# Designing a minibinder against MucA

The binder covers a surface of the cyanobacterial protein MucA made of short strands and their flanking loops, where hydrophobic side chains lie among several arginines. Structures and outcomes here are computed rather than measured, with each effect resting on how a structure prediction model rates the interface.

Target sequence: MHASDAGCVTHLSSGDPGSPPEATGPAVIDLQRLLVPDPRGCLLLRVAGESMRDAGIHHGDLLIVDRRLEPRPGLVVVALLEEGFTVKRLAGRGARLWLEAAHPAYPALPLPPDRAVRIWGVATHVVHPC

Starting binder: MESFIEEFEKAIEKYEEFLKSDGKVEEEGEFEIEAGNQRITIEFWVDDYGDPYLMITVEKLKR

Computed backbone of the complex, before any changes:
């Protein structure tokens, strides 16, 4: 008589680790792991508008945003404003920070001293259809 | 005051509760917020591997 019903442990059939083989590894490149190494710390953002066009980010693109990265000047960031989301490049000189568009028609946005504008995450990748 | 930031933070609180539930996250969610001339859709779900994802879609409104 079985004192406990441990049952069979069904091993999942797709247990292949994605090791880098000599030209013949797993049939599928894991784009999800490549772009989103930590799904809990990252998110996907569908871009609207053209303010970052000259940085190669276009309307309809998908951004991978990592909330665990520290924003630094030079990085593309996602910021929260009263009027919605904005995607901009963080810029700085000394202790001063501001947000720059990558489009000549969009002016720079100074960051408020109380940081009410929230830099919500750092964009690490853009997925741009051809 | 129902600012975009307040509504967005409420949706994120739901997502964070979704992440903190025992075991894997199993409840999907979808929220719509209008802010300025944007409509922002926030969706979260669990993929086929049990990993949680958060998707934000921004659309411009013509009004």
């Amino acid at each position: 008589m079985h004192a406990s019903d441990a049952g069979c442990v069904t091993h999942l059939s797709s247990g292949d680790p994605g090791s880098p083989p000599e030209a013949t590894g797993p049939a599928v490149i894991d784009l999800q792991r490549l772009l989103v190494p930590d799904p809990r710390g990252c998110l996907l953002l569908r871009v609207a508008g053209e303010s970052m066009r000259d940085a190669g980010i276009h309307h309809g693109d998908l951004l991978i945003v990592d909330r665990r990265l520290e924003p630094r000047p030079g990085l593309v960031v996602v910021a929260l404003l009263e009027e919605g989301f904005t995607v901009k490049r963080l810029a700085g000189r000394g202790a001063r920070l501001w947000l720059e568009a990558a489009h000549p028609a969009y002016p720079a946005l100074p960051l408020p001293p109380d940081r009410a504008v929230r830099i919500w995450g750092v964009a690490t990748h853009v997925v741009h259809p051809c | 005051m129902e600012s975009f930031i307040e509504e967005f933070e409420k949706a994120i609180e739901k997502y964070e509760e979704f992440l903190k539930s025992d075991g894997k996250v199993e409840e999907e969610g979808e929220f719509e917020i209008e802010a300025g001339n944007q409509r922002i859709t926030i969706e979260f779900w669990v993929d086929d591997y049990g990993d949680p994802y958060l998707m934000i879609t921004v659309e411009k409104l013509k009004r």

The binder has a helix and three strands. Its third strand pairs with the target backbone at L44 and R46, while its helix lies over target L80, F85 and W120. Every substitution is in the binder, and each mutant is built on and compared with the running best.

## The pairing strand and its surroundings

Problem: What follows from V25P+D48Y+T57D, which alters two loops and the third strand?

Solution: The mutant outperforms the start in silico and becomes the running best. T57 packs against target R46, and D57 adds a salt bridge to that contact. Binder D51 also gains a salt bridge to target R33, and binder Y53 reaches target V36. Neither loop position steadily touches the target. Charge pairing is a plausible cause, though no substitution is isolated.

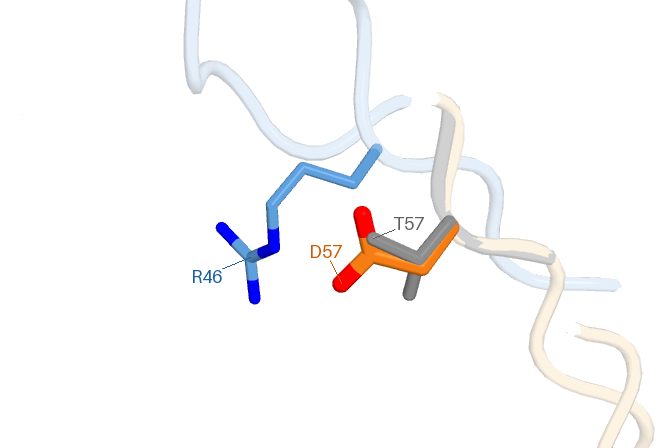
T57D beside target R46, with the old side chain gray, the new one orange and target residues blue. Only one of the repeated predictions is pictured each time, with dashes for its possible hydrogen bonds; the description keeps to bonds found in a majority of the models.

Problem: How does I12L, in the helix, fare?

Solution: It is predicted to be tolerated, with little change, and is not kept. Leucine rests on target W120 as isoleucine does, suggesting that either hydrophobic shape suits the ring.

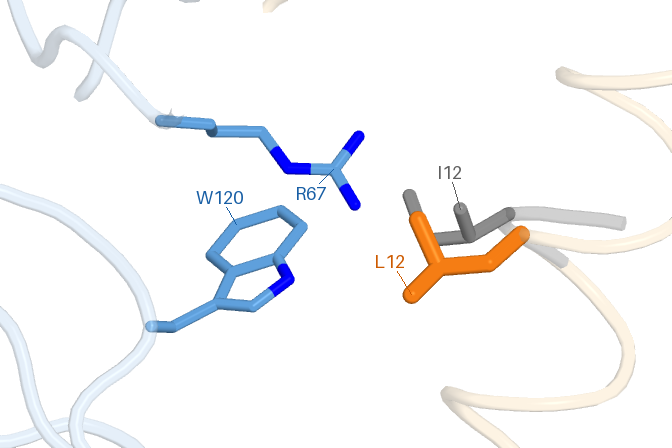
I12L with target R67 and W120.

Problem: What does D51R+L54K do to the third strand?

Solution: The mutant underperforms in silico, and the model cannot place it with confidence. D51 pairs with target R33, and L54 packs against target L43 and W120. Arginine could be repelled at the first site, and lysine's charge may be costly to bury at the second.

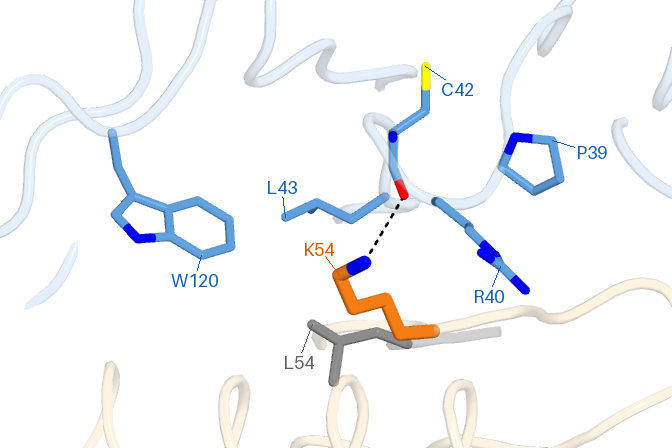
L54K with target P39, R40, C42, L43 and W120.

Problem: What is the effect of I5T+E9D+I40E+E59Y, spread over helix and strands?

Solution: The combination is predicted to be severely damaging, and its pose is uncertain. In the running best, I5 contacts target L80 and L81, and I40 contacts target F85, whereas E9 and E59 only graze the target. Making both isoleucines polar is the likeliest cost.

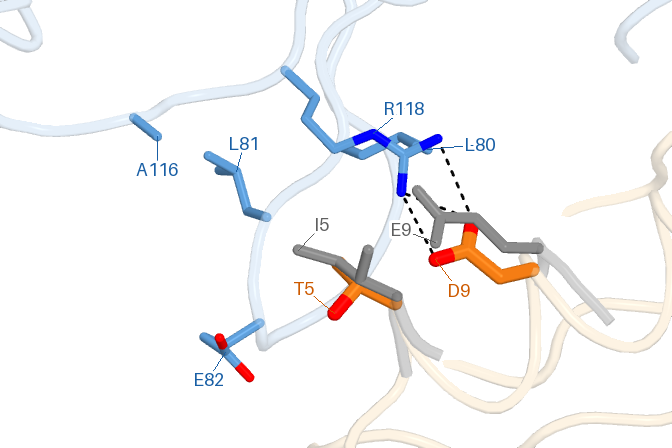
I5T+E9D with target L80, L81, E82, A116 and R118.

Problem: How does A35K+D51E+P52Q+D57N compare?

Solution: It underperforms by a wide margin in silico, with no reliable placement. A35 only brushes the target, but P52 packs against target R40, and D51 and D57 pair with target R33 and R46. Glutamate keeps the charge at a longer reach, asparagine removes it, and glutamine lacks proline's rigidity. Their shares cannot be separated.

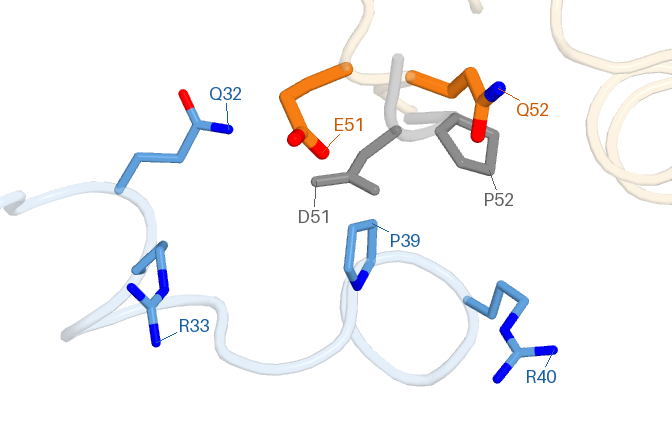
D51E+P52Q with target Q32, R33, P39 and R40.

Problem: What happens with Q38L+M55W, on the second and third strands?

Solution: A large loss is predicted, and the docking becomes uncertain. Leucine cannot make Q38's side-chain hydrogen bond to the backbone of target F85. Rigid tryptophan may also be too bulky where flexible M55 fits among target L44, R46 and L62.

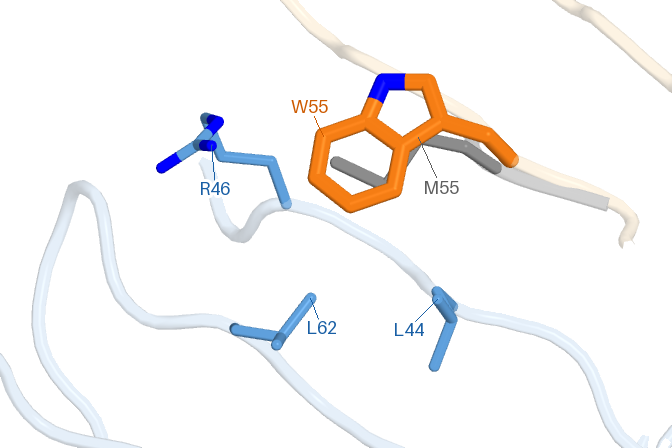
M55W with target L44, R46 and L62.

Problem: Where does P52I+D57Q leave the design?

Solution: This mutant underperforms heavily in silico and has no dependable pose. It again replaces the proline against target R40 and neutralizes the partner of target R46. Either could matter, since both mutants that alter one also alter the other.

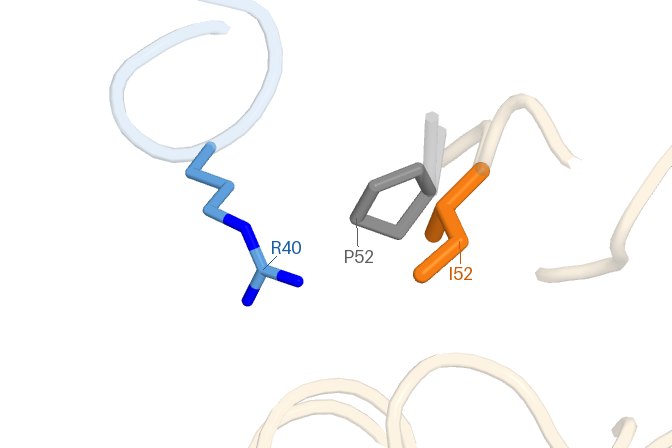
P52I near target R40, with the mutant laid onto the earlier design's pose.

## The helix, loops and neighbouring strand

Problem: What does A11V, in the helix, do?

Solution: The substitution is predicted to be advantageous and is carried forward. Neither residue steadily touches the target, so the contacts do not explain the gain.

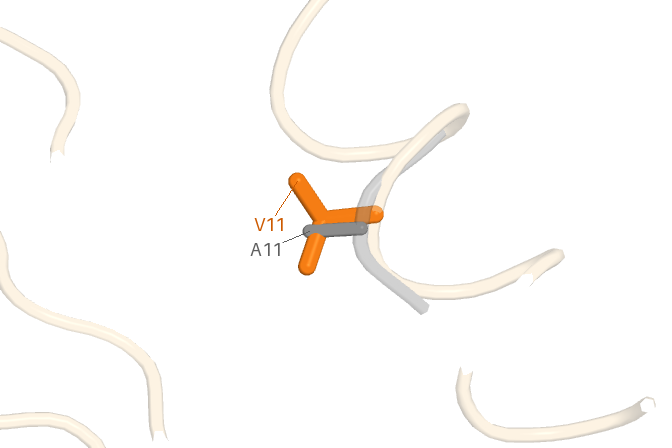
A11V, with no target residue close enough to be drawn.

Problem: How does F8N+S21N+E27D+Y53W perform?

Solution: It outperforms the running best in silico and replaces it. W53 gives up tyrosine's hydrogen bond to target Q32 but still packs on target Q32, V36 and P39, and its larger ring adds target L44. N8 retains F8's contacts with target L80 and W120 but loses target F85. Binder I5 gains target A116, while positions 21 and 27 make no steady contact. The broader ring may help, but the credit belongs to the set.

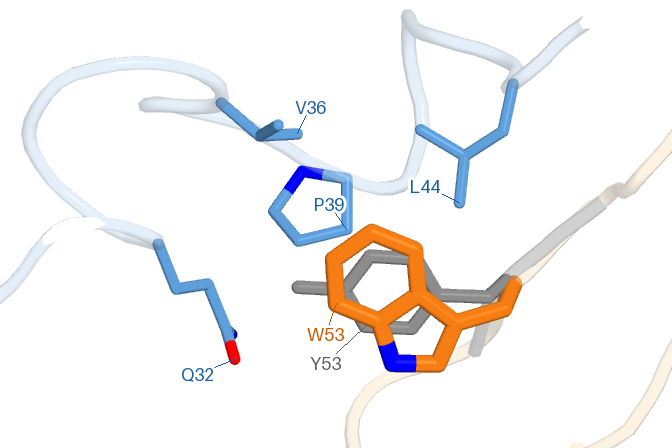
Y53W with target Q32, V36, P39 and L44.

Problem: What comes of E7Q+N8F, which returns phenylalanine to the helix?

Solution: The pair is predicted to be tolerated, with no clear gain, so the running best stands. F8 recovers target F85, but binder I5 loses target A116 and binder E16 loses a salt bridge to target R67. Position 7 has no steady contact. Position 8 apparently need not be aromatic.

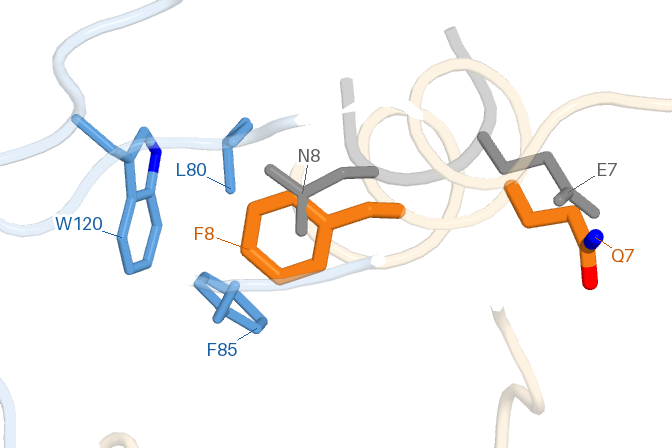
E7Q+N8F with target L80, F85 and W120.

Problem: What is the result of I5R+W53Y?

Solution: The mutant underperforms in silico. Y53 keeps tryptophan's packing partners and regains the hydrogen bond to target Q32. R5, however, trades packing on target L80, L81 and A116 for a position near the like charge of target R118, whose salt bridge with binder E9 disappears. Position 5 is the stronger suspect.

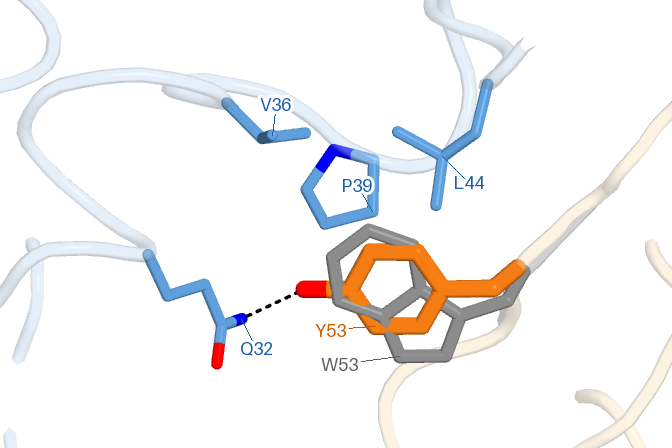
W53Y with target Q32, V36, P39 and L44.

Problem: What does G23A+G36A do in the binder's loops?

Solution: This pair is predicted to be advantageous and joins the running best. Neither alanine steadily contacts the target. G36's faint touch on target E83 disappears, as does binder V58's packing on target F85. The contacts offer no explanation, though replacing glycines may stiffen the loops.

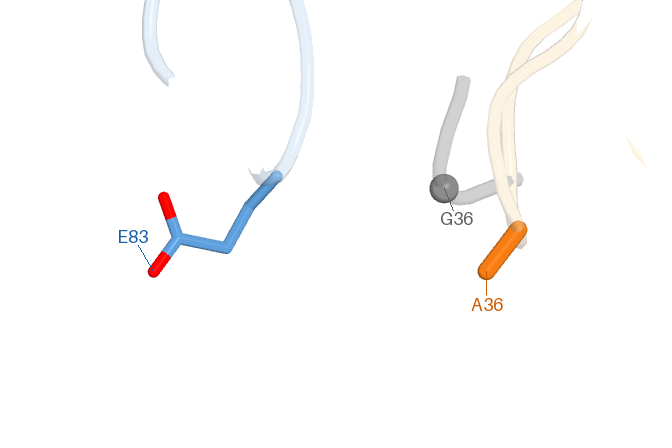
G36A near target E83.

## Where helix and strands meet the target

Problem: How does N8M+D51I+I56W fare?

Solution: It is predicted to be strongly damaging. N8, which now touches target L80, F85 and W120, gives way to a methionine that only grazes L80. I51 keeps target P39 but loses aspartate's hydrogen bond to target Q32 and salt bridge to target R33. W56 preserves the backbone pairing yet swaps target F85 for L80. Binder S3 and F4 lose target E82, so the bulky ring may be displacing the helix.

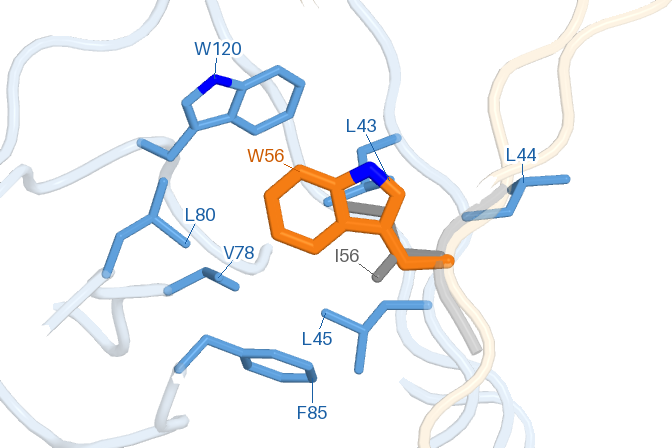
I56W with target L43, L45, L80, F85 and W120.

Problem: What is the outcome of I12Q+E16A+L19I+L54M?

Solution: The mutant underperforms in silico. Q12 still meets target W120, and M54 keeps both target L43 and the backbone pairing. A16 loses the salt bridge to target R67, and I19 only skims target R40, where L19 packs and makes a backbone hydrogen bond. The helix's contacts with target E82 through binder S3 and F4 also go. These losses seem to outweigh gains elsewhere, including a restored salt bridge from binder D57 to target R46.

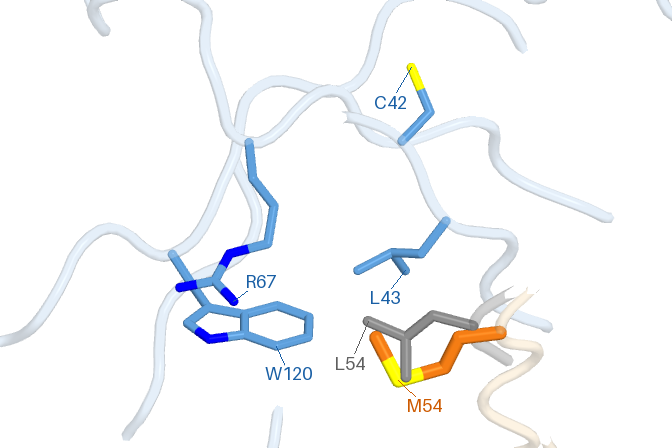
L54M with target C42, L43, R67 and W120.

## The surface around target L80 and F85

Problem: What does F4H+I5E+I40E do?

Solution: It is predicted to be damaging. F4 spans target L80, E82, G84 and F85, but H4 keeps only G84. I5 spans target L80, L81, E82, A116 and R118, but E5 keeps only L80. E40 retains target F85, hydrogen-bonds to its backbone and adds target G84, which apparently cannot offset the helix's lost packing.

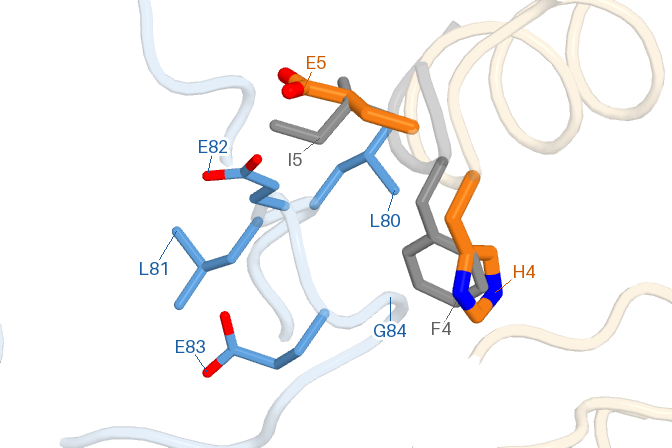
F4H+I5E with target L80, L81, E82, E83 and G84, the old binder laid onto the new pose.

Problem: How does F4K+I5S+N8F+Q38M compare with the running best?

Solution: It underperforms sharply in silico. K4 and S5 make only glancing contact, F8 exchanges target W120 for G84, and M38 loses glutamine's packing and hydrogen bond at target F85. Since N8F is tolerated in an earlier pair, the other substitutions are likelier causes.

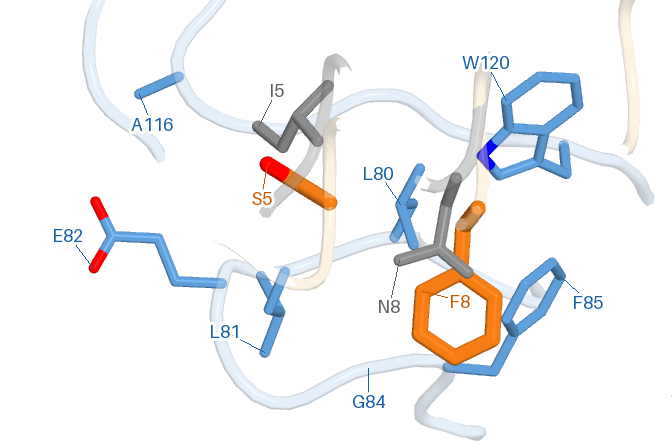
I5S+N8F with target L80, L81, E82, G84, F85, A116 and W120.

Problem: What follows from N8I+E9D, at adjacent helix positions?

Solution: The pair is predicted to be damaging. I8 touches target L80, F85 and W120, just as N8 does. The shorter D9 keeps the salt bridge to target R118 but no longer packs against it, and binder Y15 loses target R67. Reach may matter alongside charge, although neither substitution is tested alone.

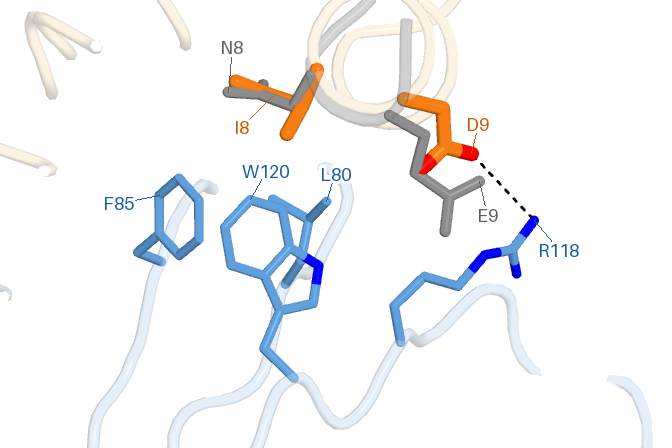
N8I+E9D with target L80, F85, R118 and W120.

Problem: What does I5R do by itself?

Solution: It underperforms in silico, isolating a cost at position 5. Arginine keeps only target L80 from isoleucine's broad footprint, and binder S3 and F4 lose target E82. A compact hydrophobic side chain seems to seat this end of the helix, which also fits the results with threonine, glutamate and serine.

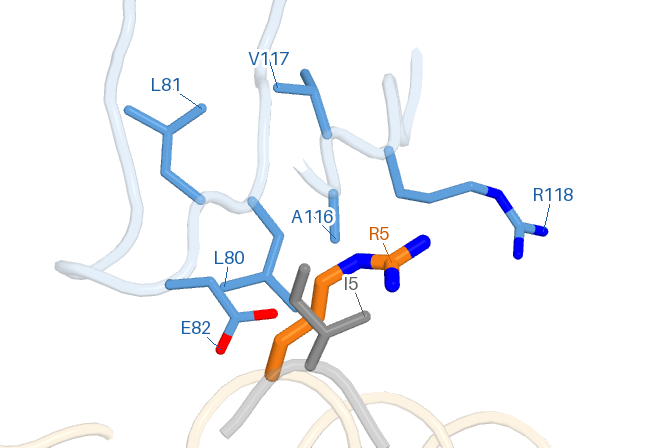
I5R with target L80, L81, E82, A116, V117 and R118.

Problem: How does I12L+L19V+I40F perform?

Solution: The combination is predicted to be highly damaging. L12 keeps target W120 and adds target R67, while V19 touches target R40 without L19's backbone hydrogen bond. F40 keeps target F85 and takes over target G84 from binder Q38. Binder Y15 and V58 also lose packing. As I12L alone is tolerated in an earlier design, suspicion falls on the shortened residue 19 or crowding at 40.

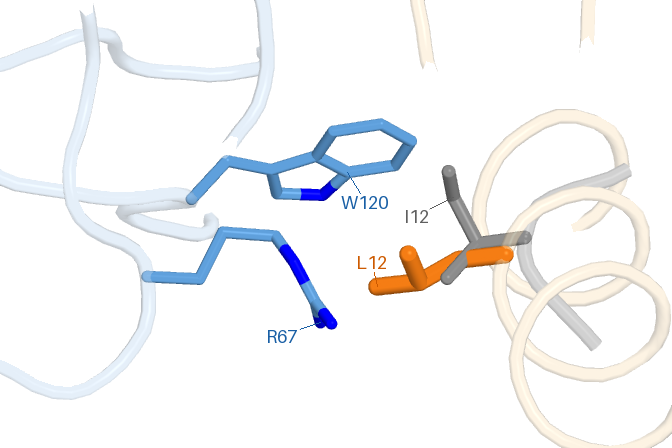
I12L with target R67 and W120.

## What the target wants

The best design carries V25P+D48Y+T57D, A11V, F8N+S21N+E27D+Y53W and G23A+G36A. It far outperforms the start in silico, and its interface is confidently predicted.

Final binder: MESFIEENEKVIEKYEEFLKNDAKPEDEGEFEIEAANQRITIEFWVDYYGDPWLMIDVEKLKR

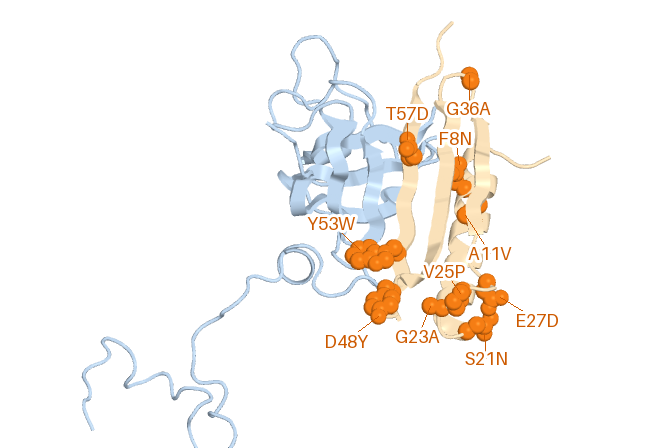
The final complex, with the target pale blue, the binder pale orange and side chains that differ from the start as orange spheres.

The predictions favor a strand paired with the backbone of target L44 and R46, with medium-sized hydrophobic side chains at binder 54, 55 and 56 and an aromatic ring at 53. They also favor keeping binder P52 against target R40, and Q38 and I40 against target F85.

On the helix, the preferred residues are an aromatic F4 and a compact, hydrophobic I5 over the patch around target L80, isoleucine or leucine at 12 against target W120, and L19 at target R40. Position 8 accepts asparagine or phenylalanine.

Around these, the predictions favor acids facing arginines: binder E9 with target R118, E16 with target R67, and D51 with target R33. Binder D57 also lies against target R46, though without a salt bridge in the final model.

The clearest substitution to avoid is I5R. Evidence from combined substitutions also argues against other polar residues at 4 or 5, positive charge at 51 or 54, bulky rings at 40, 55 or 56, and neutralizing the acids that face the target's arginines.